# Reading a Binding Surface Through a Small Helical Protein

## The surface being covered

The target is the SCP2 sterol-binding domain-containing protein from Larsenimonas. SCP2 domains are best known for binding lipids. The patch covered here is rich in methionine and has a tryptophan at its centre, with a short strand on one side and lysines on the other. The binder is a minibinder of 87 residues. All the structures and binding outcomes described below were computed; none was measured in a laboratory.

Target sequence: MHSLIESIRERLENHFNPRAARGIRNVFVFDLTDEKTYTLLIDDGTMQFDQYRHPEPDITFITDSATLERIFNGEVSGTTAMMMGDIKAEGDWMVATRLKRLFKTIK

Starting design: MKKLMKEFYKLLKKGGYSKKAILFIILAVFPDFDVDDYFEEFGDYDEEEYAKESIAEIAARAKLTLSGDNKEISKLYKKIMKEKAKQ

Two target helices supply most of the patch: one carries Thr79, Thr80, Met82, Met83 and Met84, the other Trp93, Met94, Thr97 and Lys100. Lys88, Ala89 and Glu90 form the strand. The binder's second helix lays Leu23, Phe24, Leu27 and Ala28 against this surface, and its fourth helix adds Ile55, Ala62 and Leu66. Between them, Pro31, Asp34, Val35, Asp36 and Phe39 reach the target's second helix.

Each design below is compared with the baseline, meaning the best design so far.

## Around Thr97, Trp93 and Thr79

The first design combines Val35Ile and Leu66Tyr. It is predicted to bind far more weakly, so the baseline stays. In the baseline, binder Val35 touches the target's Thr97 and Leu66 rests on its Met83. The new model gives no trustworthy placement, so there are no contacts to compare. Tyrosine is bulkier and more polar than leucine, which may suit Met83 poorly, but the two changes cannot be separated.

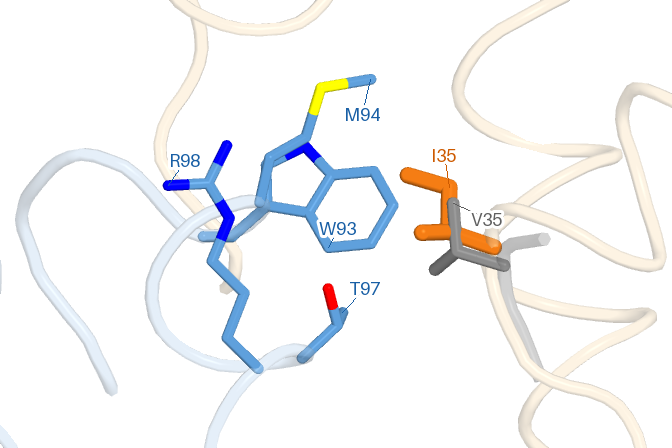
Binder Val35Ile, old side chain in gray and new in orange, near the target's Trp93, Met94, Thr97 and Arg98 in blue. The close-ups each come from a single predicted structure, whose polar contacts are dashed; the text goes by what most predictions agree on, which may be fewer bonds.

Next come Ala28Gly, Phe33Val and Ile55Leu together. This design too is predicted to bind far more weakly, and the baseline is kept. Ala28, in helix 2, touches the target's Thr79 and Met83 and bonds through its backbone to Thr80. Phe33 only grazes Lys100, while Ile55, in helix 4, sits against Ala89 and Trp93. No reliable pose emerges. Glycine tends to loosen helices, which may contribute, though any of the three could be responsible.

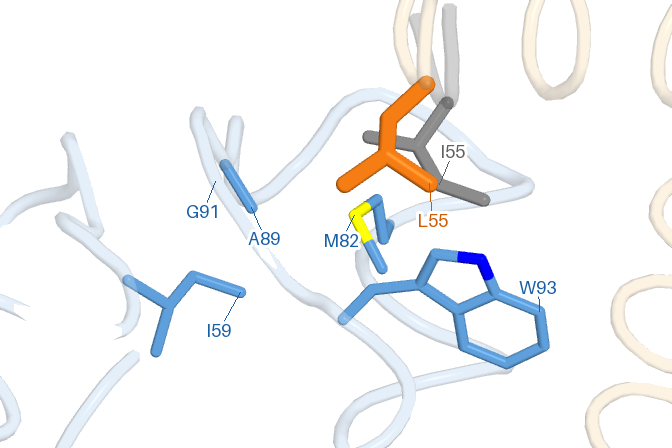
Binder Ile55Leu beside the target's Ile59, Met82, Ala89, Gly91 and Trp93.

Ala28Ser, Tyr50Ser and Ile55Val make up the following design, which is predicted to bind about as tightly as the baseline and does not replace it. Ser28 trades its old contacts for hydrogen bonds to the target's Thr79, one of them through its backbone. Val55 still covers Ala89 and Trp93, and position 50, in a loop, has no steady contact before or after. Serine is nearly as small as alanine, which may be why the helix still fits here.

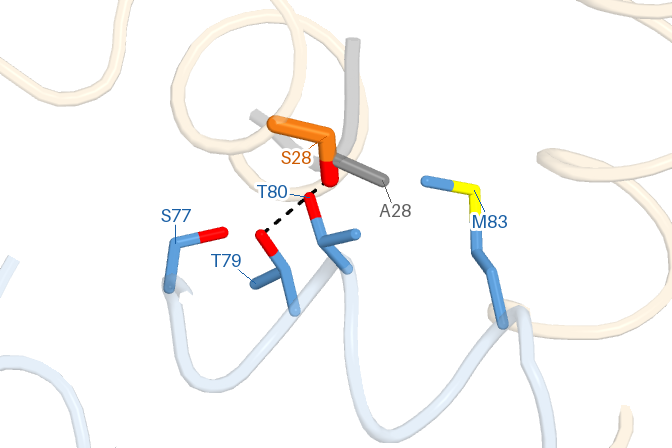
Binder Ala28Ser with the target's Ser77, Thr79, Thr80 and Met83.

## The Met94 and Met84 edges

The next design carries Phe39Tyr, Glu47Pro and Lys63Arg. It is predicted to bind more tightly and becomes the new baseline. Tyr39 keeps only a light touch on the target's Met94, where Phe39 had sat firmly, but Pro47, in a loop that had been clear of the target, now meets Met94. In helix 4, Arg63 settles against Met84, while Lys63 had made only slight contact with Met83 and Met84. Extra contact along these edges may help, but no single change can claim the gain.

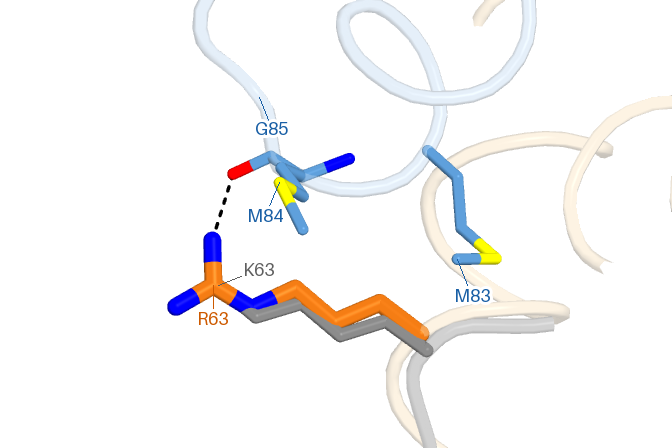
Binder Lys63Arg near the target's Met83, Met84 and Gly85.

Phe24Ile, Ala56Leu and Ala59Tyr are then tried together. The result is predicted to bind far more weakly, and the baseline holds. Phe24 is the broadest contact in helix 2, touching the target's Thr79, Met82, Met83 and Trp93. Ala56 and Ala59, in helix 4, lie lightly against the strand and the methionines. With no dependable pose, the cause stays open. Isoleucine lacks phenylalanine's flat ring, and leucine and tyrosine may be too large where alanine sits close.

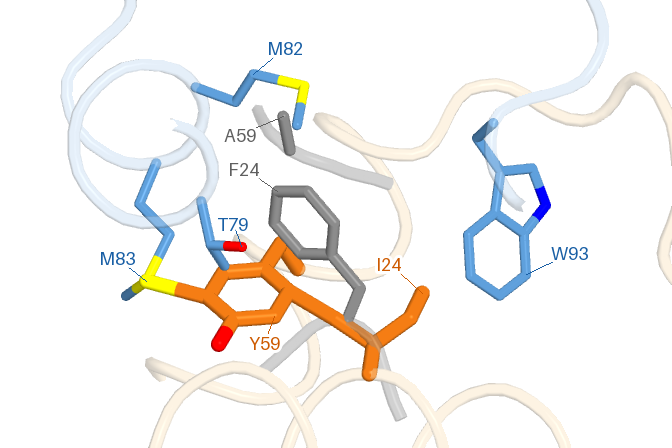
Binder Phe24Ile and Ala59Tyr around the target's Thr79, Met82, Met83 and Trp93.

## Arg101, Ala89 and Trp93

Asp36Val, Ile55Val and Ala62Val form the next design. It is predicted to bind far more weakly, leaving the baseline in place. Asp36, in helix 3, pairs its negative charge with the target's Arg101; Ile55 covers Ala89 and Trp93; Ala62 touches Met83. The new model has no credible pose. Valine carries no charge and cannot replace the salt bridge, a likely part of the loss. Ile55Val was tolerated in other company earlier, so it is not an obvious culprit.

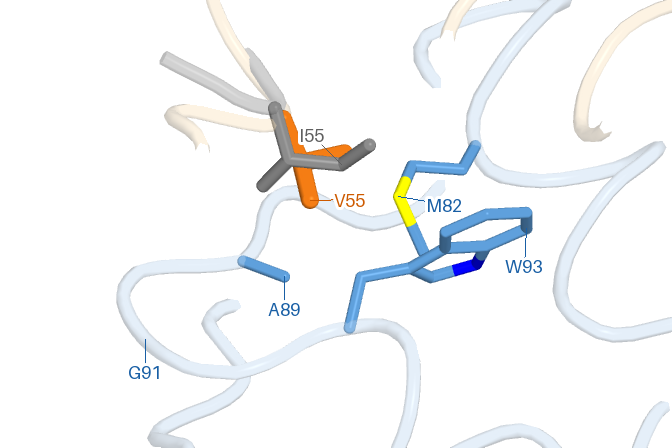
Binder Ile55Val, laid onto the earlier design's pose, near the target's Met82, Ala89, Gly91 and Trp93.

A design with Leu27Phe and Ile55Glu follows. It is predicted to bind far more weakly, and nothing is carried forward. In the baseline, Leu27 and Ile55 both press against the target's Trp93, and Ile55 also covers Ala89. No usable pose appears. Glutamate brings a negative charge to a greasy contact, which probably costs binding, while phenylalanine may be too large at 27. The pair does not show which matters more.

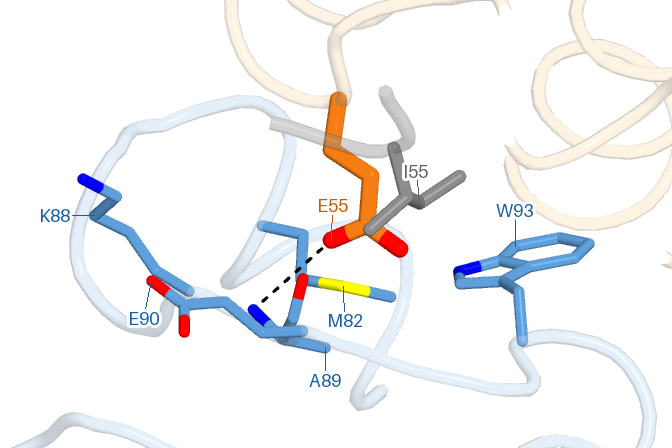
Binder Ile55Glu among the target's Met82, Lys88, Ala89, Glu90 and Trp93.

## Lys100 and the strand at Lys88

Asp32Pro and Ala56Asn come next, and this design is predicted to bind more tightly, so it becomes the baseline. Asp32, in the loop after helix 2, had only brushed the target's Lys100 and Lys107; Pro32 makes a backbone hydrogen bond to Lys100, replacing the one from Pro31. Asn56 rests on Lys88, and its side chain bonds to the backbone of Ala89. Nearby, Asp34 gains a salt bridge with Lys100, though Ala62 loses Met83. Asparagine can form a hydrogen bond that alanine's side chain cannot, a plausible source of some of the gain.

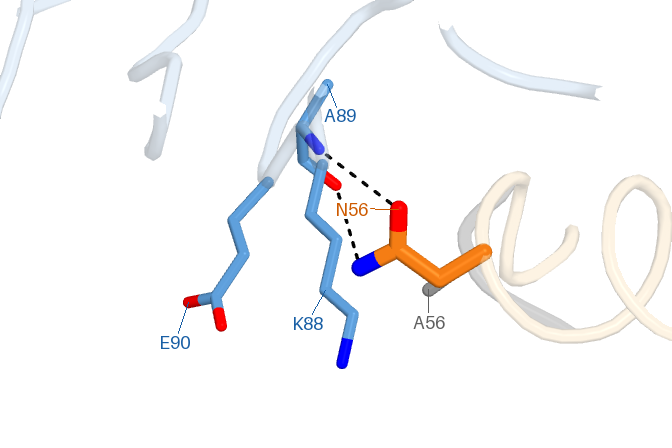
Binder Ala56Asn along the target's Lys88, Ala89 and Glu90.

The next design pairs Ile55Glu with Asn56Ala. It is predicted to bind far more weakly, and the baseline remains. Ile55 now lies against the target's Met82 and Trp93, and Asn56 holds the strand at Lys88 and Ala89. Without a convincing pose, the new contacts are unknown. A charged side chain at 55 again seems a poor match for greasy neighbours, but the asparagine is lost in the same step.

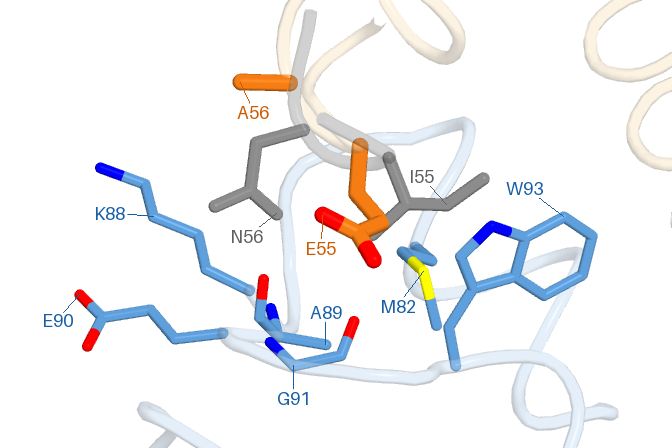
Binder Ile55Glu and Asn56Ala beside the target's Met82, Lys88, Ala89, Glu90, Gly91 and Trp93.

Pro32Asp and Arg63Lys restore two starting residues. The design is predicted to bind about as tightly as the baseline, which stays. Asp32 only grazes the target's Lys100, but Pro31 regains its backbone bond there. Lys63 reaches both Met83 and Met84. Leu27 loses Thr79 and Trp93, while Tyr39 gains Met94. Lysine and arginine are both long and positively charged, which may explain why either can serve at 63.

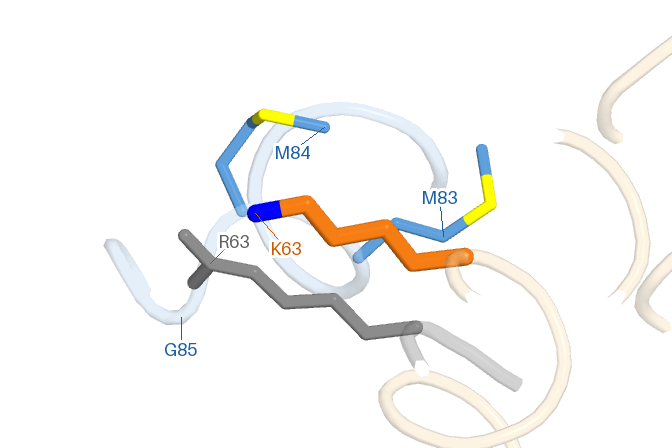
Binder Arg63Lys near the target's Met83, Met84 and Gly85.

## Phe24 again, and residues away from the target

Phe24Met, Pro31Lys and Ile55Leu are combined next. This design is predicted to bind far more weakly, so the baseline is unchanged. Phe24 still spans the target's Thr79, Met82, Met83 and Trp93, Pro31 touches Ser77, and Ile55 covers Met82 and Trp93. No pose can be trusted. Methionine is greasy but has no aromatic ring, so it may be a poor stand-in for Phe24, though the other two changes could be to blame.

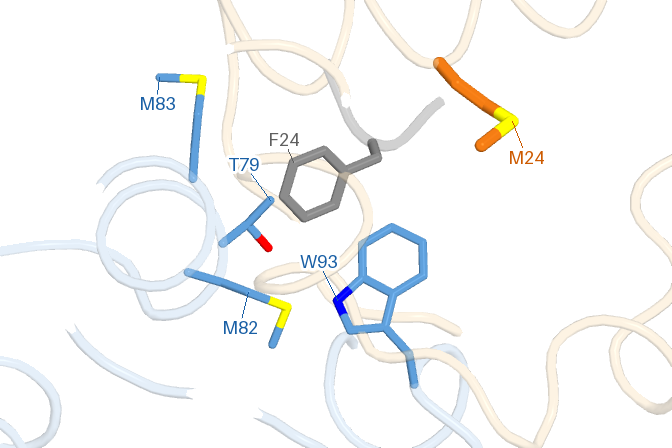
Binder Phe24Met, laid onto the earlier design's pose, with the target's Thr79, Met82, Met83 and Trp93.

Phe8Leu and Lys52Asp follow, in helix 1 and a loop. The design is predicted to bind more tightly and is the new baseline. Neither residue has a steady target contact before or after. The one listed gain is elsewhere: Arg63 now touches the target's Met83 as well as Met84. That is too little to explain the improvement, and the contacts offer no clear reason.

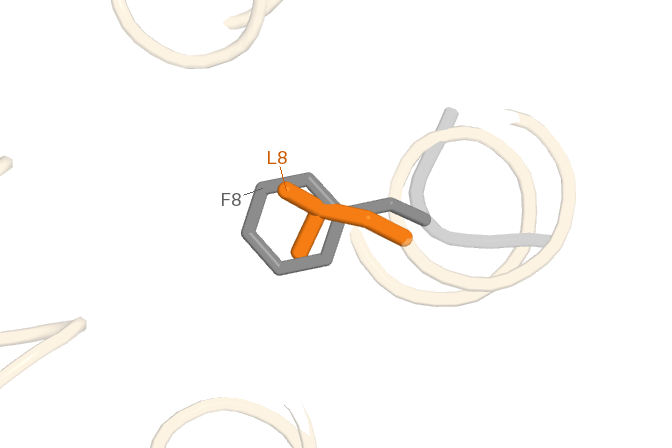
Binder Phe8Leu, with no target residue close enough to be drawn.

## Leu27 and the neighbouring loops

Leu27Gln and Leu66Tyr are paired next. The design is predicted to bind far more weakly and is set aside. Leu27 covers the target's Thr79 and Trp93, and Leu66 sits on Met83. The model settles on no believable pose. Glutamine is polar, so it likely suits Trp93 less well than leucine does, but Leu66Tyr was also part of an earlier failure.

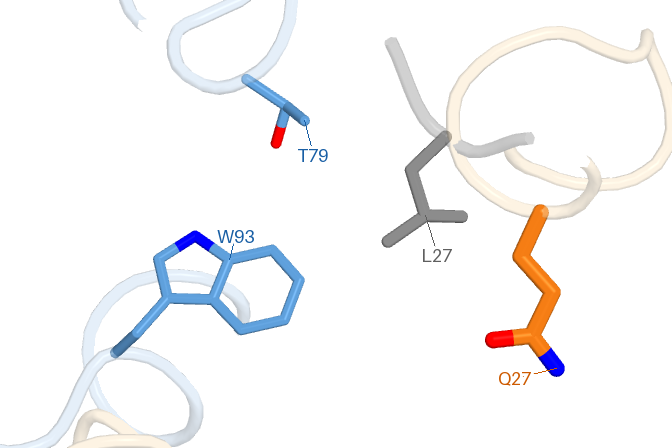
Binder Leu27Gln, laid onto the earlier design's pose, near the target's Thr79 and Trp93.

The next design brings Phe24Ile and Phe33Val. It is predicted to bind far more weakly, and the baseline stands. Here the pose is clear enough to read: Ile24 keeps the target's Trp93 but loses Thr79, Met82 and Met83. Val33 grazes Lys100 just as Phe33 did, while Asp34 loses its salt bridge there. The smaller, ringless side chain at 24 probably leaves part of the surface uncovered.

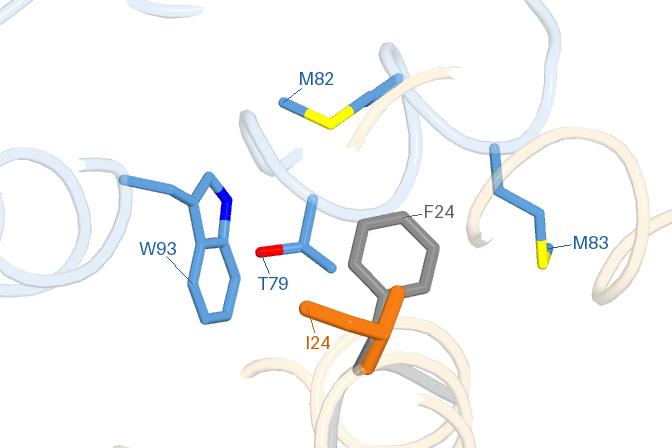
Binder Phe24Ile against the target's Thr79, Met82, Met83 and Trp93.

Phe33Val returns alongside Ser67Glu. This design is predicted to bind far more weakly, so the baseline is retained. Val33 still only grazes the target's Lys100, and Glu67, in helix 4, lightly meets Met84. Elsewhere, Leu27 loses Thr79, Ala28 its backbone bond to Thr80, and Pro31 its contact with Ser77. These losses fit the direction of the result, but do not clearly account for its size.

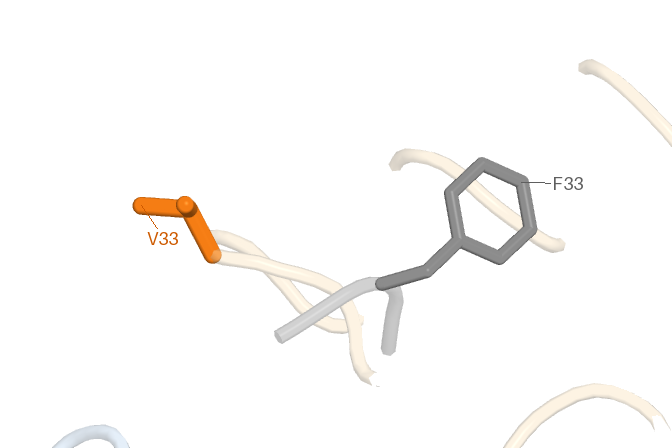
Binder Phe33Val, the old binder laid onto the new pose, with no target residue close enough to be drawn.

Leu27Asn and Tyr50Asp are tried together. The design is predicted to bind more weakly, and it does not displace the baseline. Asn27 leaves the target's Thr79 and Trp93 for Thr97. Tyr50, which by now bonds to Asp92 and touches Met94, becomes an aspartate with no steady contact. The whole pose shifts, and Leu23 also leaves Trp93. Two negative charges, Asp50 and the target's Asp92, would tend to repel, which may add to the loss.

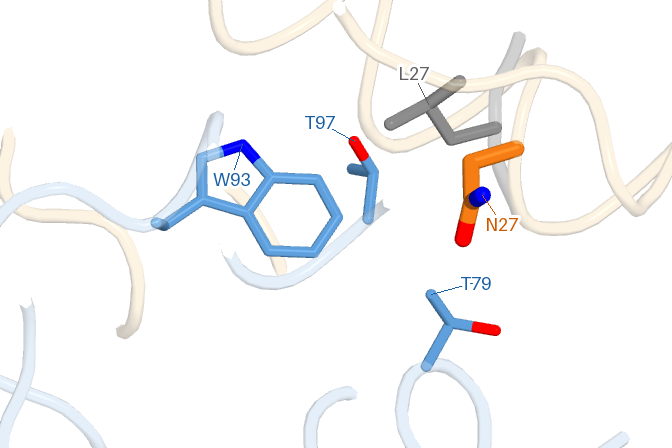
Binder Leu27Asn, the old binder laid onto the new pose, near the target's Thr79, Trp93 and Thr97.

## The design that stands at the end

The overall best is the design that introduced Phe8Leu and Lys52Asp. It also carries Phe39Tyr, Glu47Pro, Lys63Arg, Asp32Pro and Ala56Asn, and is predicted to bind far more tightly than the starting design.

Final design: MKKLMKELYKLLKKGGYSKKAILFIILAVFPPFDVDDYYEEFGDYDPEEYADESINEIAARARLTLSGDNKEISKLYKKIMKEKAKQ

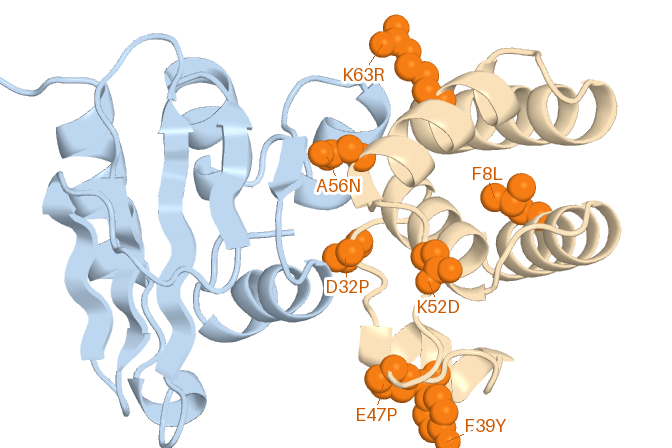
The whole final complex, target in pale blue and binder in pale orange, with the side chains changed from the start as orange spheres.

## What this target wants from a binder

The predictions favor a greasy centre. Phe24 is the clearest case: every design that replaces it, with isoleucine or methionine, falls far behind, though always alongside other changes. Leu27 looks similar, since phenylalanine, glutamine and asparagine all appear in weaker designs. A medium-sized greasy side chain is the safest choice there.

At 55, facing Trp93, isoleucine is the safe choice. Valine held level once and failed once in different company; leucine and glutamate appear only in failures. At 28, small is sensible: serine held level, while glycine came with a large loss.

The rim favors polar partners. Asn56 suits the strand at Lys88 and Ala89, and a long, positively charged residue at 63 suits Met83 and Met84. Asp34 and Asp36 can pair with Lys100 and Arg101. Position 32 is less settled, because proline and aspartate can both serve.

What to avoid, on this evidence, is charge against Trp93, bulk in place of the small alanines of helix 4, and tyrosine at 66. Phe33 also deserves caution: it barely touches the target, yet every design with valine there is predicted to be far weaker. Most of these lessons come from combined changes, so they are best treated as leads to test one at a time.